# Tuning a minibinder against a bacterial RidA protein

The target is a bacterial protein of the RidA family. The site lies mostly on its helices and the neighbouring loops, where small and nonpolar side chains sit among charged ones, many of them acidic.

Target sequence: MSISIRHDPFPVKAPYHGIYAHGVETRAGARMLHISGQVGESPEGDLPADFRGQCHQALLNLASVLAGAGMGLKDIVKMSFYLVRREDMSTLVEVRKEHLEGVRPAVTTLFVAGLVSSQWLVEIEATACAG

The binder is a 70-residue miniprotein that meets this surface with two helices.

Starting binder sequence: DDDDDDDDGDDGRAARRKRRRLPAYAELLPSIAKLIVKLVKKGRSQADLAIAVSAFKRAFRAFLRVRASN

Structure prediction before any mutation:
């Protein structure tokens, strides 16, 4: 039996692009990992110049944090994406599908006035749950 | 380097033979490999591929350090 249950109830409009769930319910007693926002800096401190590169690196950093707890991207139950530029939305959807195929967490995506560094184009926070 | 310590003291030697643990990056190898394959199939840029390949290399080096346990 799965440790999480996805809810996309009628009559709520179906999730855009099929890449998130409206709700993710978790079982009592499961381990929960709350993950600080990840940005597009590599472990060596390199920052890709464009959004696509930063987005790839941020999701790889997130996967590394999950692996440290014995979890994986499939264990994510909630994600928040913070973007600075509206034009990056379509690229975000593409990169998400490349990293998160078959993973449908609850998701919030926001455009913000800025991130801590003016060079950062994306920040991704997440919560994961595993048994 | 001596980053292959999967235990401390005597009980570590026995546990090391029976319960080898991959470092965090090594456990990413299958997922990063799948990502690289997807990016290749989609014809993604060399820059995108380089990011994923660099992550794979980091994970693989961590895996090799575990296998090289002294």
């Amino acid at each position: 039996m799965s440790i999480s249950i996805r809810h996309d109830p009628f009559p709520v409009k179906a999730p855009y692009h099929g890449i998130y769930a409206h709700g993710v319910e978790t079982r009592a007693g499961a381990r929960m990992l709350h993950i600080s926002g990840q940005v597009g800096e590599s472990p060596e401190g390199d920052l890709p110049a464009d959004f696509r590169g930063q987005c790839h690196q941020a999701l790889l950093n997130l996967a590394s944090v999950l692996a440290g707890a014995g979890m994986g991207l499939k264990d994510i139950v909630k994600m928040s994406f913070y973007l600075v530029r509206r034009e990056d939305m379509s690229t975000l959807v593409e990169v998400r599908k490349e990293h998160l195929e078959g993973v449908r967490p609850a998701v919030t995506t926001l455009f913000v006035a800025g991130l801590v560094s003016s060079q950062w184009l994306v920040e991704i926070e997440a919560t994961a749950c595993a048994g | 380097d001596d980053d292959d310590d999967d235990d401390d003291g005597d009980d570590g030697r026995a546990a090391r033979r029976k319960r080898r643990r991959l470092p965090a990056y090594a456990e990413l190898l299958p997922s990063i490999a799948k990502l690289i394959v997807k990016l290749v199939k989609k014809g993604r840029s060399q820059a995108d591929l380089a990011i994923a390949v660099s992550a794979f290399k980091r994970a693989f080096r961590a895996f090799l350090r575990v296998r090289a346990s002294n």

All structures and binding effects here are computed predictions, not laboratory measurements. Each variant carries binder mutations made on the best design so far, called the template, and only a variant that improves on the template replaces it.

## 1. A47Q and D48F

Following A47Q and D48F, how does binding compare with the template?

Prediction: It binds far worse.

In the binder's second helix, A47 has no steady contact, while D48 rests against target R52 and H56 and forms a salt bridge with R52. Phenylalanine cannot supply that charge pairing, which may be why no reliable pose emerges, though the two mutations are not separated here.

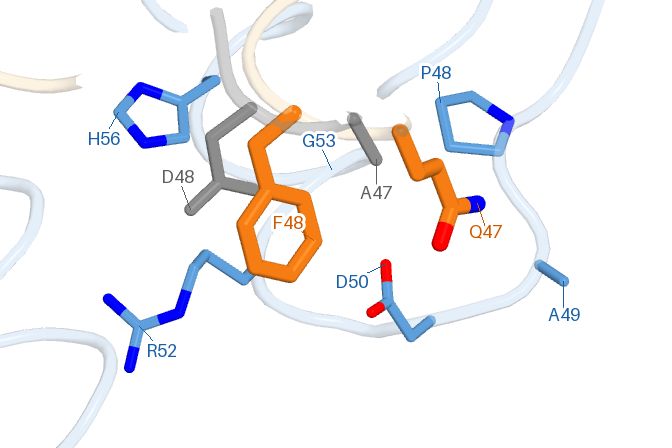
D48F and A47Q near target D50, R52 and H56, with old side chains gray, new ones orange and target residues blue. In every panel, a dashed line is a polar contact in that particular model; the text follows the consensus of the predictions, so the two can differ.

## 2. L39Q and R58K

Where does the variant with L39Q and R58K land relative to the template?

Prediction: Far below it.

Binder L39, in the first helix, lies against target H56 and E98. Binder R58, in the second, touches target P43 and pairs with E44. Glutamine adds polarity, and lysine keeps the charge with less reach. Either could account for the uncertain docking.

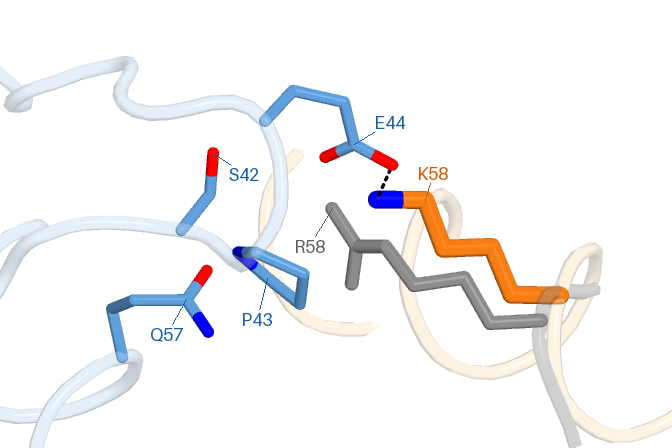
R58K beside target P43 and E44.

## 3. L28N and R58F

Do L28N and R58F make binding tighter, looser or the same?

Prediction: Much looser.

Binder L28 covers target A63, S64 and A67, a largely nonpolar patch that seems ill suited to asparagine. R58F also removes the salt bridge to target E44. With no dependable model of the complex, the blame cannot be divided.

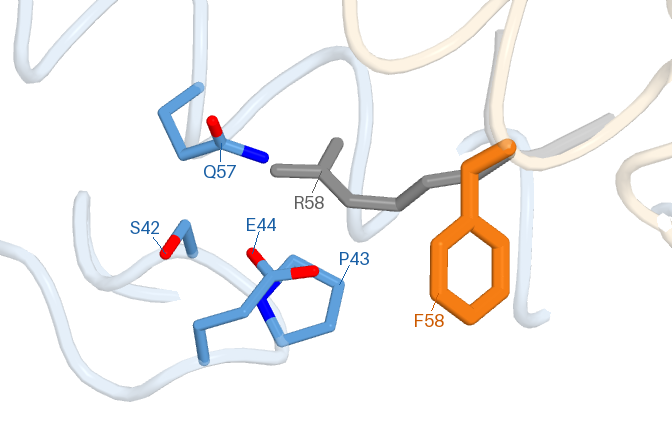
R58F near target P43 and E44, with the variant laid onto the earlier design's pose.

## 4. R58I

With R58I alone, how does binding compare with the template?

Prediction: It binds far worse.

This single change leaves the binder without a convincing placement. Isoleucine might pack against target P43, but it offers E44 neither a charge nor a hydrogen bond, which suggests that packing alone is insufficient here.

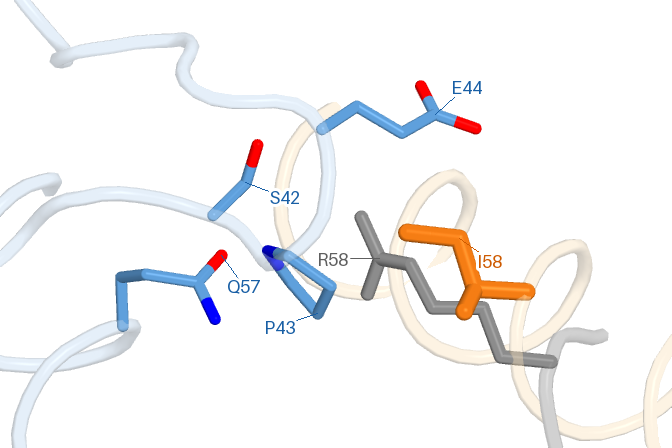
R58I next to target P43 and E44.

## 5. D8G

Where does D8G land relative to the template?

Prediction: On par.

Position 8 lies in the binder's acidic opening loop, where neither aspartate nor glycine holds a steady target contact. The template keeps D8.

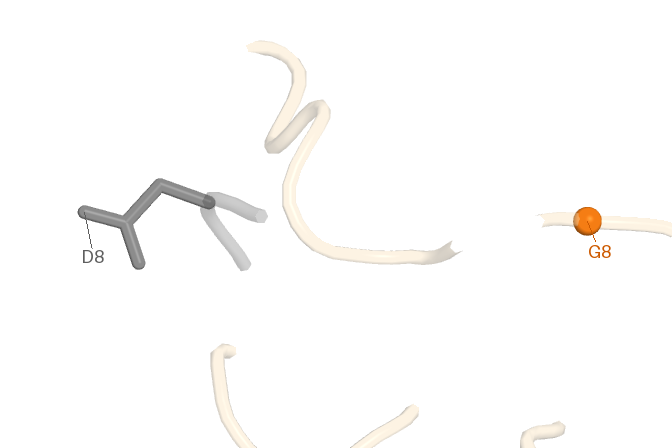
D8G, with the old binder laid onto the new pose and no target residue close enough to draw.

## 6. E27G and R58F

Is binding tighter, looser or the same with E27G and R58F?

Prediction: Much looser.

Binder E27 only grazes target A67 and G70, but glycine could destabilize the first helix. R58F again takes away the partner of target E44. The variant cannot be placed with confidence, and either mutation may contribute.

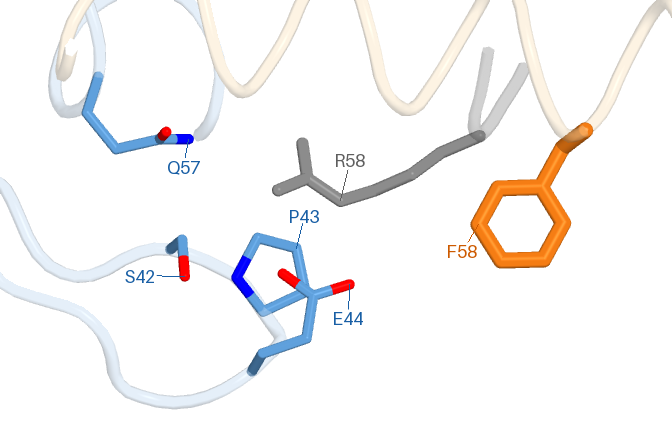
R58F by target P43 and E44, with the variant overlaid on the earlier design's pose.

## 7. Y25L and R58H

Following Y25L and R58H, how does binding compare with the template?

Prediction: It binds far better.

Binder Y25 merely brushes target S64, whereas leucine settles against A67. Histidine at 58 keeps the packing on target P43 and replaces the salt bridge to E44 with a hydrogen bond.

Elsewhere, binder R21 gains a hydrogen bond to the backbone of target G68, and binder R20 meets target R31 despite their like charges. Binder K38 stops packing against target E98. The smaller leucine may let the first helix seat better, but neither mutation can claim the credit alone. Both enter the template.

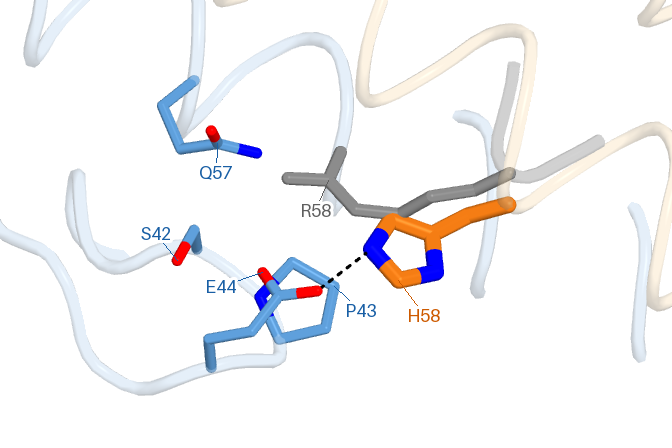
R58H alongside target P43 and E44.

## 8. R44E and H58Y

Where do R44E and H58Y put the binder relative to the template?

Prediction: Far below it.

R44, in the loop between the binder's helices, forms salt bridges with target E94 and E98, which would probably repel glutamate. Tyrosine at 58 may also be too long to reproduce histidine's bond to target E44. No trustworthy pose is available to settle the matter.

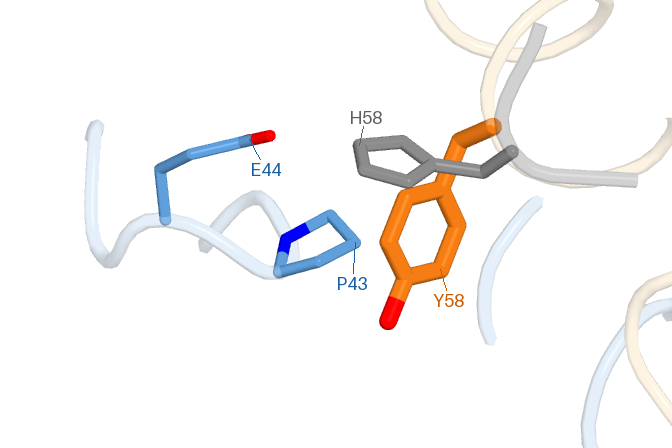
H58Y near target P43 and E44, with the variant laid onto the earlier design's pose.

## 9. K38Y

What is the verdict on K38Y: tighter, looser or the same?

Prediction: Much looser.

Binder K38 donates a hydrogen bond to the backbone of target E98 and forms a salt bridge with E101. With tyrosine there, the binder finds no clear docking position. The flexible, positively charged lysine appears important at this acidic edge.

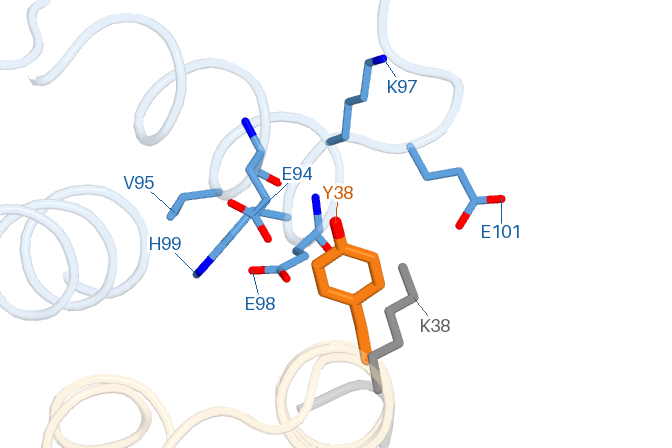
K38Y near target E98 and E101, with the variant placed on the earlier design's pose.

## 10. P23A

Following P23A, how does binding compare with the template?

Prediction: It binds better.

Neither residue makes a lasting target contact, but neighbouring binder A24 now packs against target M71. Proline lacks the backbone hydrogen that helical bonding uses, so alanine plausibly gives the first helix a more regular shape. P23A joins the template.

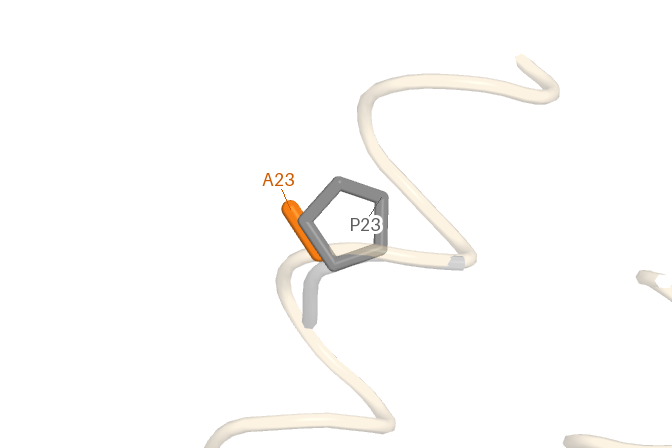
P23A, with no target residue close enough to draw.

## 11. R44E and A55Q

Where does the variant with R44E and A55Q land?

Prediction: Far below the template.

Binder E44 gains a salt bridge to target R52, but gives up those to E94 and E98 and sits near E98's negative charge. Binder Q55 keeps alanine's contact with target L60 and adds hydrogen bonds to Q57 and S64. Binder L28 gains packing on target A67, while binder A24 leaves target M71. The charge reversal may outweigh the new bonds, although the larger residue at 55 could also hurt.

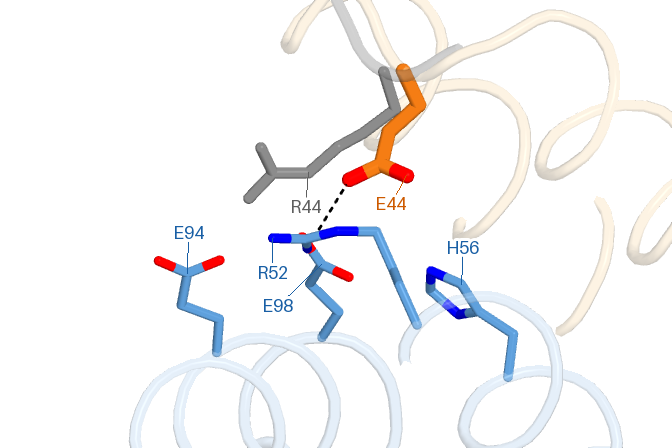
R44E among target R52, E94 and E98.

## 12. A47Q

Does A47Q alone make binding tighter, looser or the same?

Prediction: About the same.

Glutamine reaches target D50 with a hydrogen bond that alanine cannot make, and binder D48 no longer sits close to that like charge. These apparent gains bring no clear benefit, so A47 stays. The result does point to D48F as the likelier problem in the first variant.

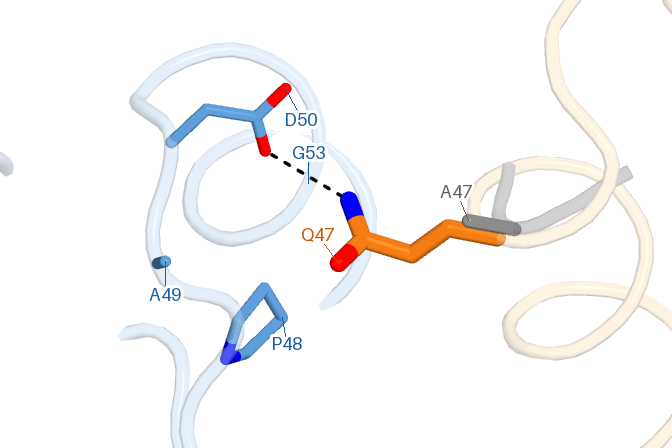
A47Q beside target P48 and D50.

## 13. R44Y and A55K

With R44Y and A55K, how does binding compare with the template?

Prediction: It binds far worse.

Tyrosine cannot form arginine's salt bridges to target E94 and E98, and lysine puts a long, charged chain where alanine fits against target L60. Both are plausible liabilities, but the modelled pose is too uncertain to distinguish them.

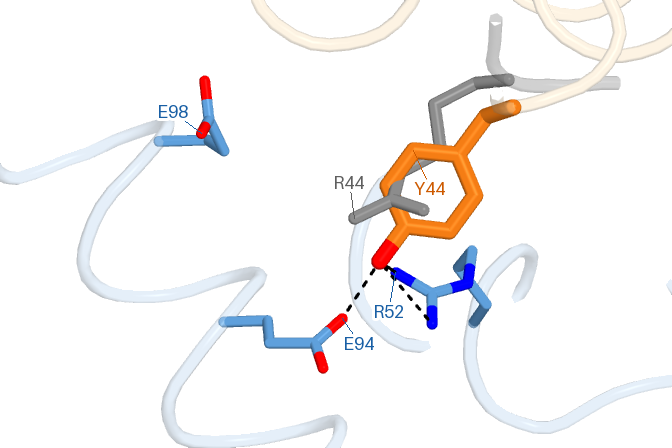
R44Y near target R52, E94 and E98.

## 14. R21M and L35E

Where do R21M and L35E leave the binder relative to the template?

Prediction: Far below it.

In the template, binder R21 contacts target G68, and binder L35 lies against target E98 and H99. The variant has no well-defined pose. Placing glutamate beside target E98 probably causes repulsion, though R21M may share the responsibility.

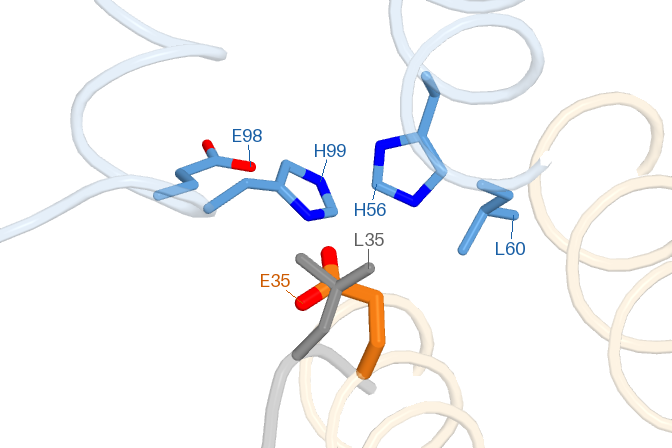
L35E next to target E98 and H99.

## 15. L28Q and H58S

Is binding tighter, looser or the same after L28Q and H58S?

Prediction: Looser.

Binder L28 only skims target A63, S64 and A67 in this template, and glutamine adds a hydrogen bond to S64. Serine at 58, however, loses histidine's contacts with target P43 and E44, presumably because it is too short. Binder I32 also comes off target L60. Together, the losses seem to outweigh the new bond.

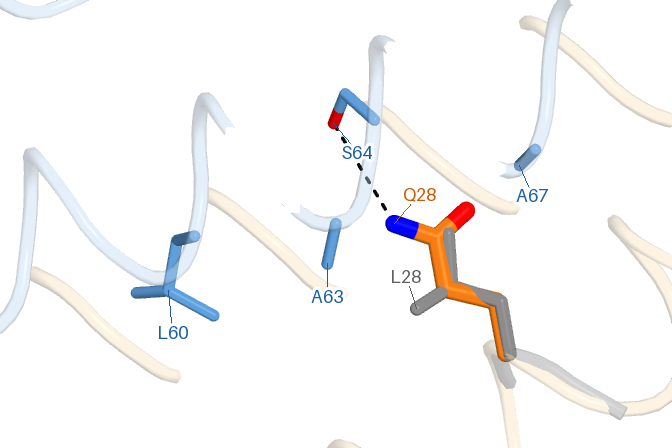
L28Q facing target A63, S64 and A67.

## 16. L39Y

Following L39Y, how does binding compare with the template?

Prediction: It binds far worse.

Leucine packs against target H56, while tyrosine both packs and hydrogen-bonds with H56 and E98. Binder D48 gains a backbone hydrogen bond with target H56 too. Meanwhile, binder R21 and K42 lose their packing on target G68 and E98, respectively. The bulky ring may disturb the helix's fit, but the contacts do not readily explain so large a drop.

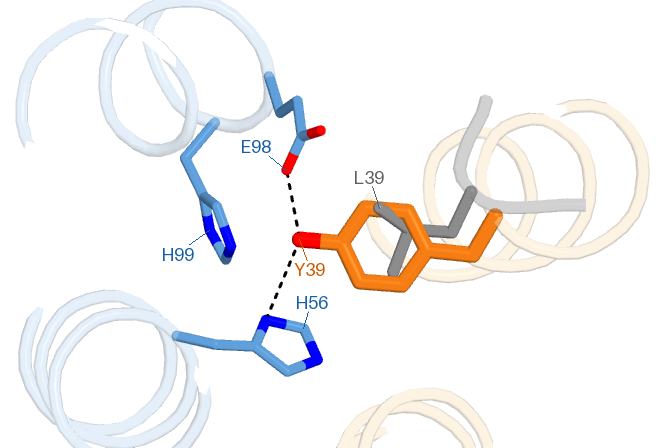
L39Y near target H56, E98 and H99.

## 17. L35K and K42R

Where does the variant with L35K and K42R land?

Prediction: Far below the template.

Lysine at 35 keeps leucine's contact with target H99 but loses E98. Arginine at 42 retains neither lysine's packing nor its salt bridge with target E98. Binder K38 also lets go of target E98 and E101, and binder L39 leaves target H56. Extra positive charge near an acidic patch seems no substitute for fit, though neither mutation is isolated.

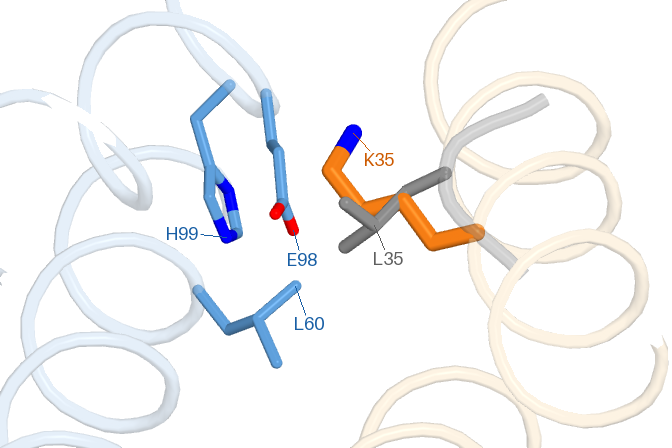
L35K beside target L60, E98 and H99.

## 18. D1G

What is the verdict on D1G: tighter, looser or the same?

Prediction: About the same.

The binder's first residue has no stable target contact as either aspartate or glycine. The mutation is not carried forward.

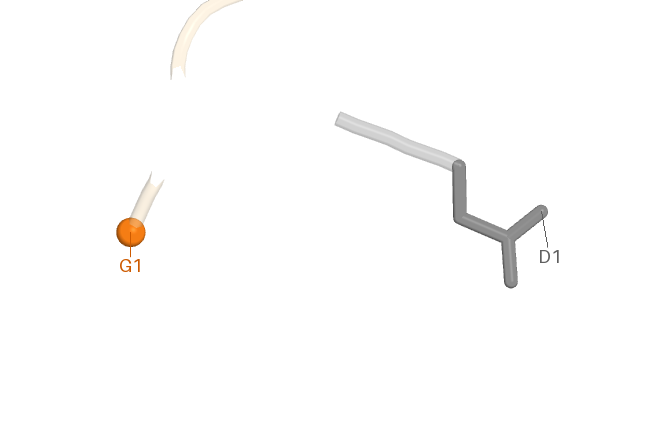
D1G, with the old binder laid onto the new pose and no target residue near enough to show.

## 19. R21Q

With R21Q, how does binding compare with the template?

Prediction: It binds comparably.

Glutamine preserves arginine's packing on target G68 and the hydrogen bond to its backbone, although binder A24 loses target M71. A hydrogen bond donor seems sufficient here, even without a charge. The template keeps R21.

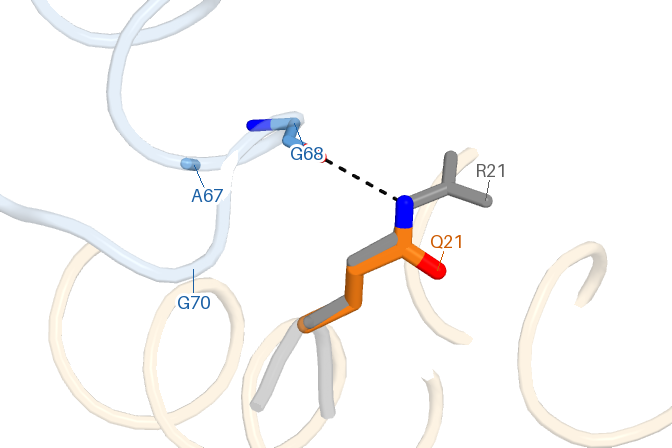
R21Q near target A67, G68 and G70.

## What this target wants from a binder

The best design carries Y25L, R58H and P23A. It is predicted to bind far better than the start, with a confidently modelled interface.

Final binder sequence: DDDDDDDDGDDGRAARRKRRRLAALAELLPSIAKLIVKLVKKGRSQADLAIAVSAFKHAFRAFLRVRASN

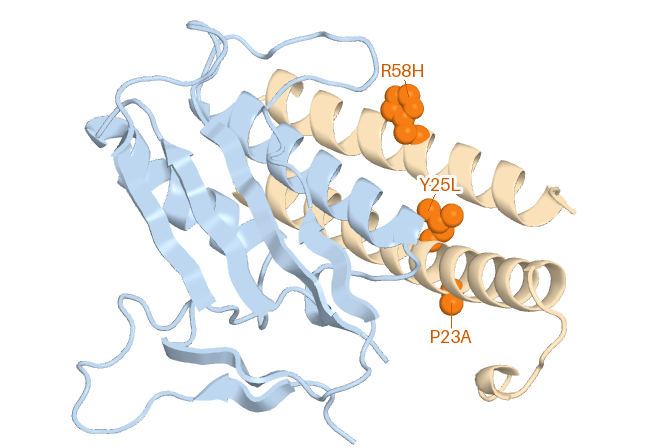
The final complex, with the target pale blue, the binder pale orange and side chains that differ from the start as orange spheres.

The predictions favor positive side chains facing target E94, E98 and E101, supplied by binder K38, K42 and R44, with leucines alongside at 35 and 39. Single mutations support K38 and L39 directly, while the evidence for the others comes from paired changes.

They also favor modest nonpolar side chains, with binder A24 and L25 at target A67, binder I32 and A55 at target L60, and binder I51 around target G53 and H56. Binder D48 against target R52 looks worth keeping. At the edges, position 21 appears to suit a donor for the backbone of target G68, and position 58 a polar side chain that covers target P43 and reaches E44, as histidine does. At binder position 23, alanine is preferred to proline despite making no steady contact.

The predictions argue against tyrosine at binder 38 or 39 and purely nonpolar residues at 58, and less certainly against a charge at 35 or an acid at 44. An extra hydrogen bond does not by itself improve predicted binding, especially when existing contacts are lost along the way.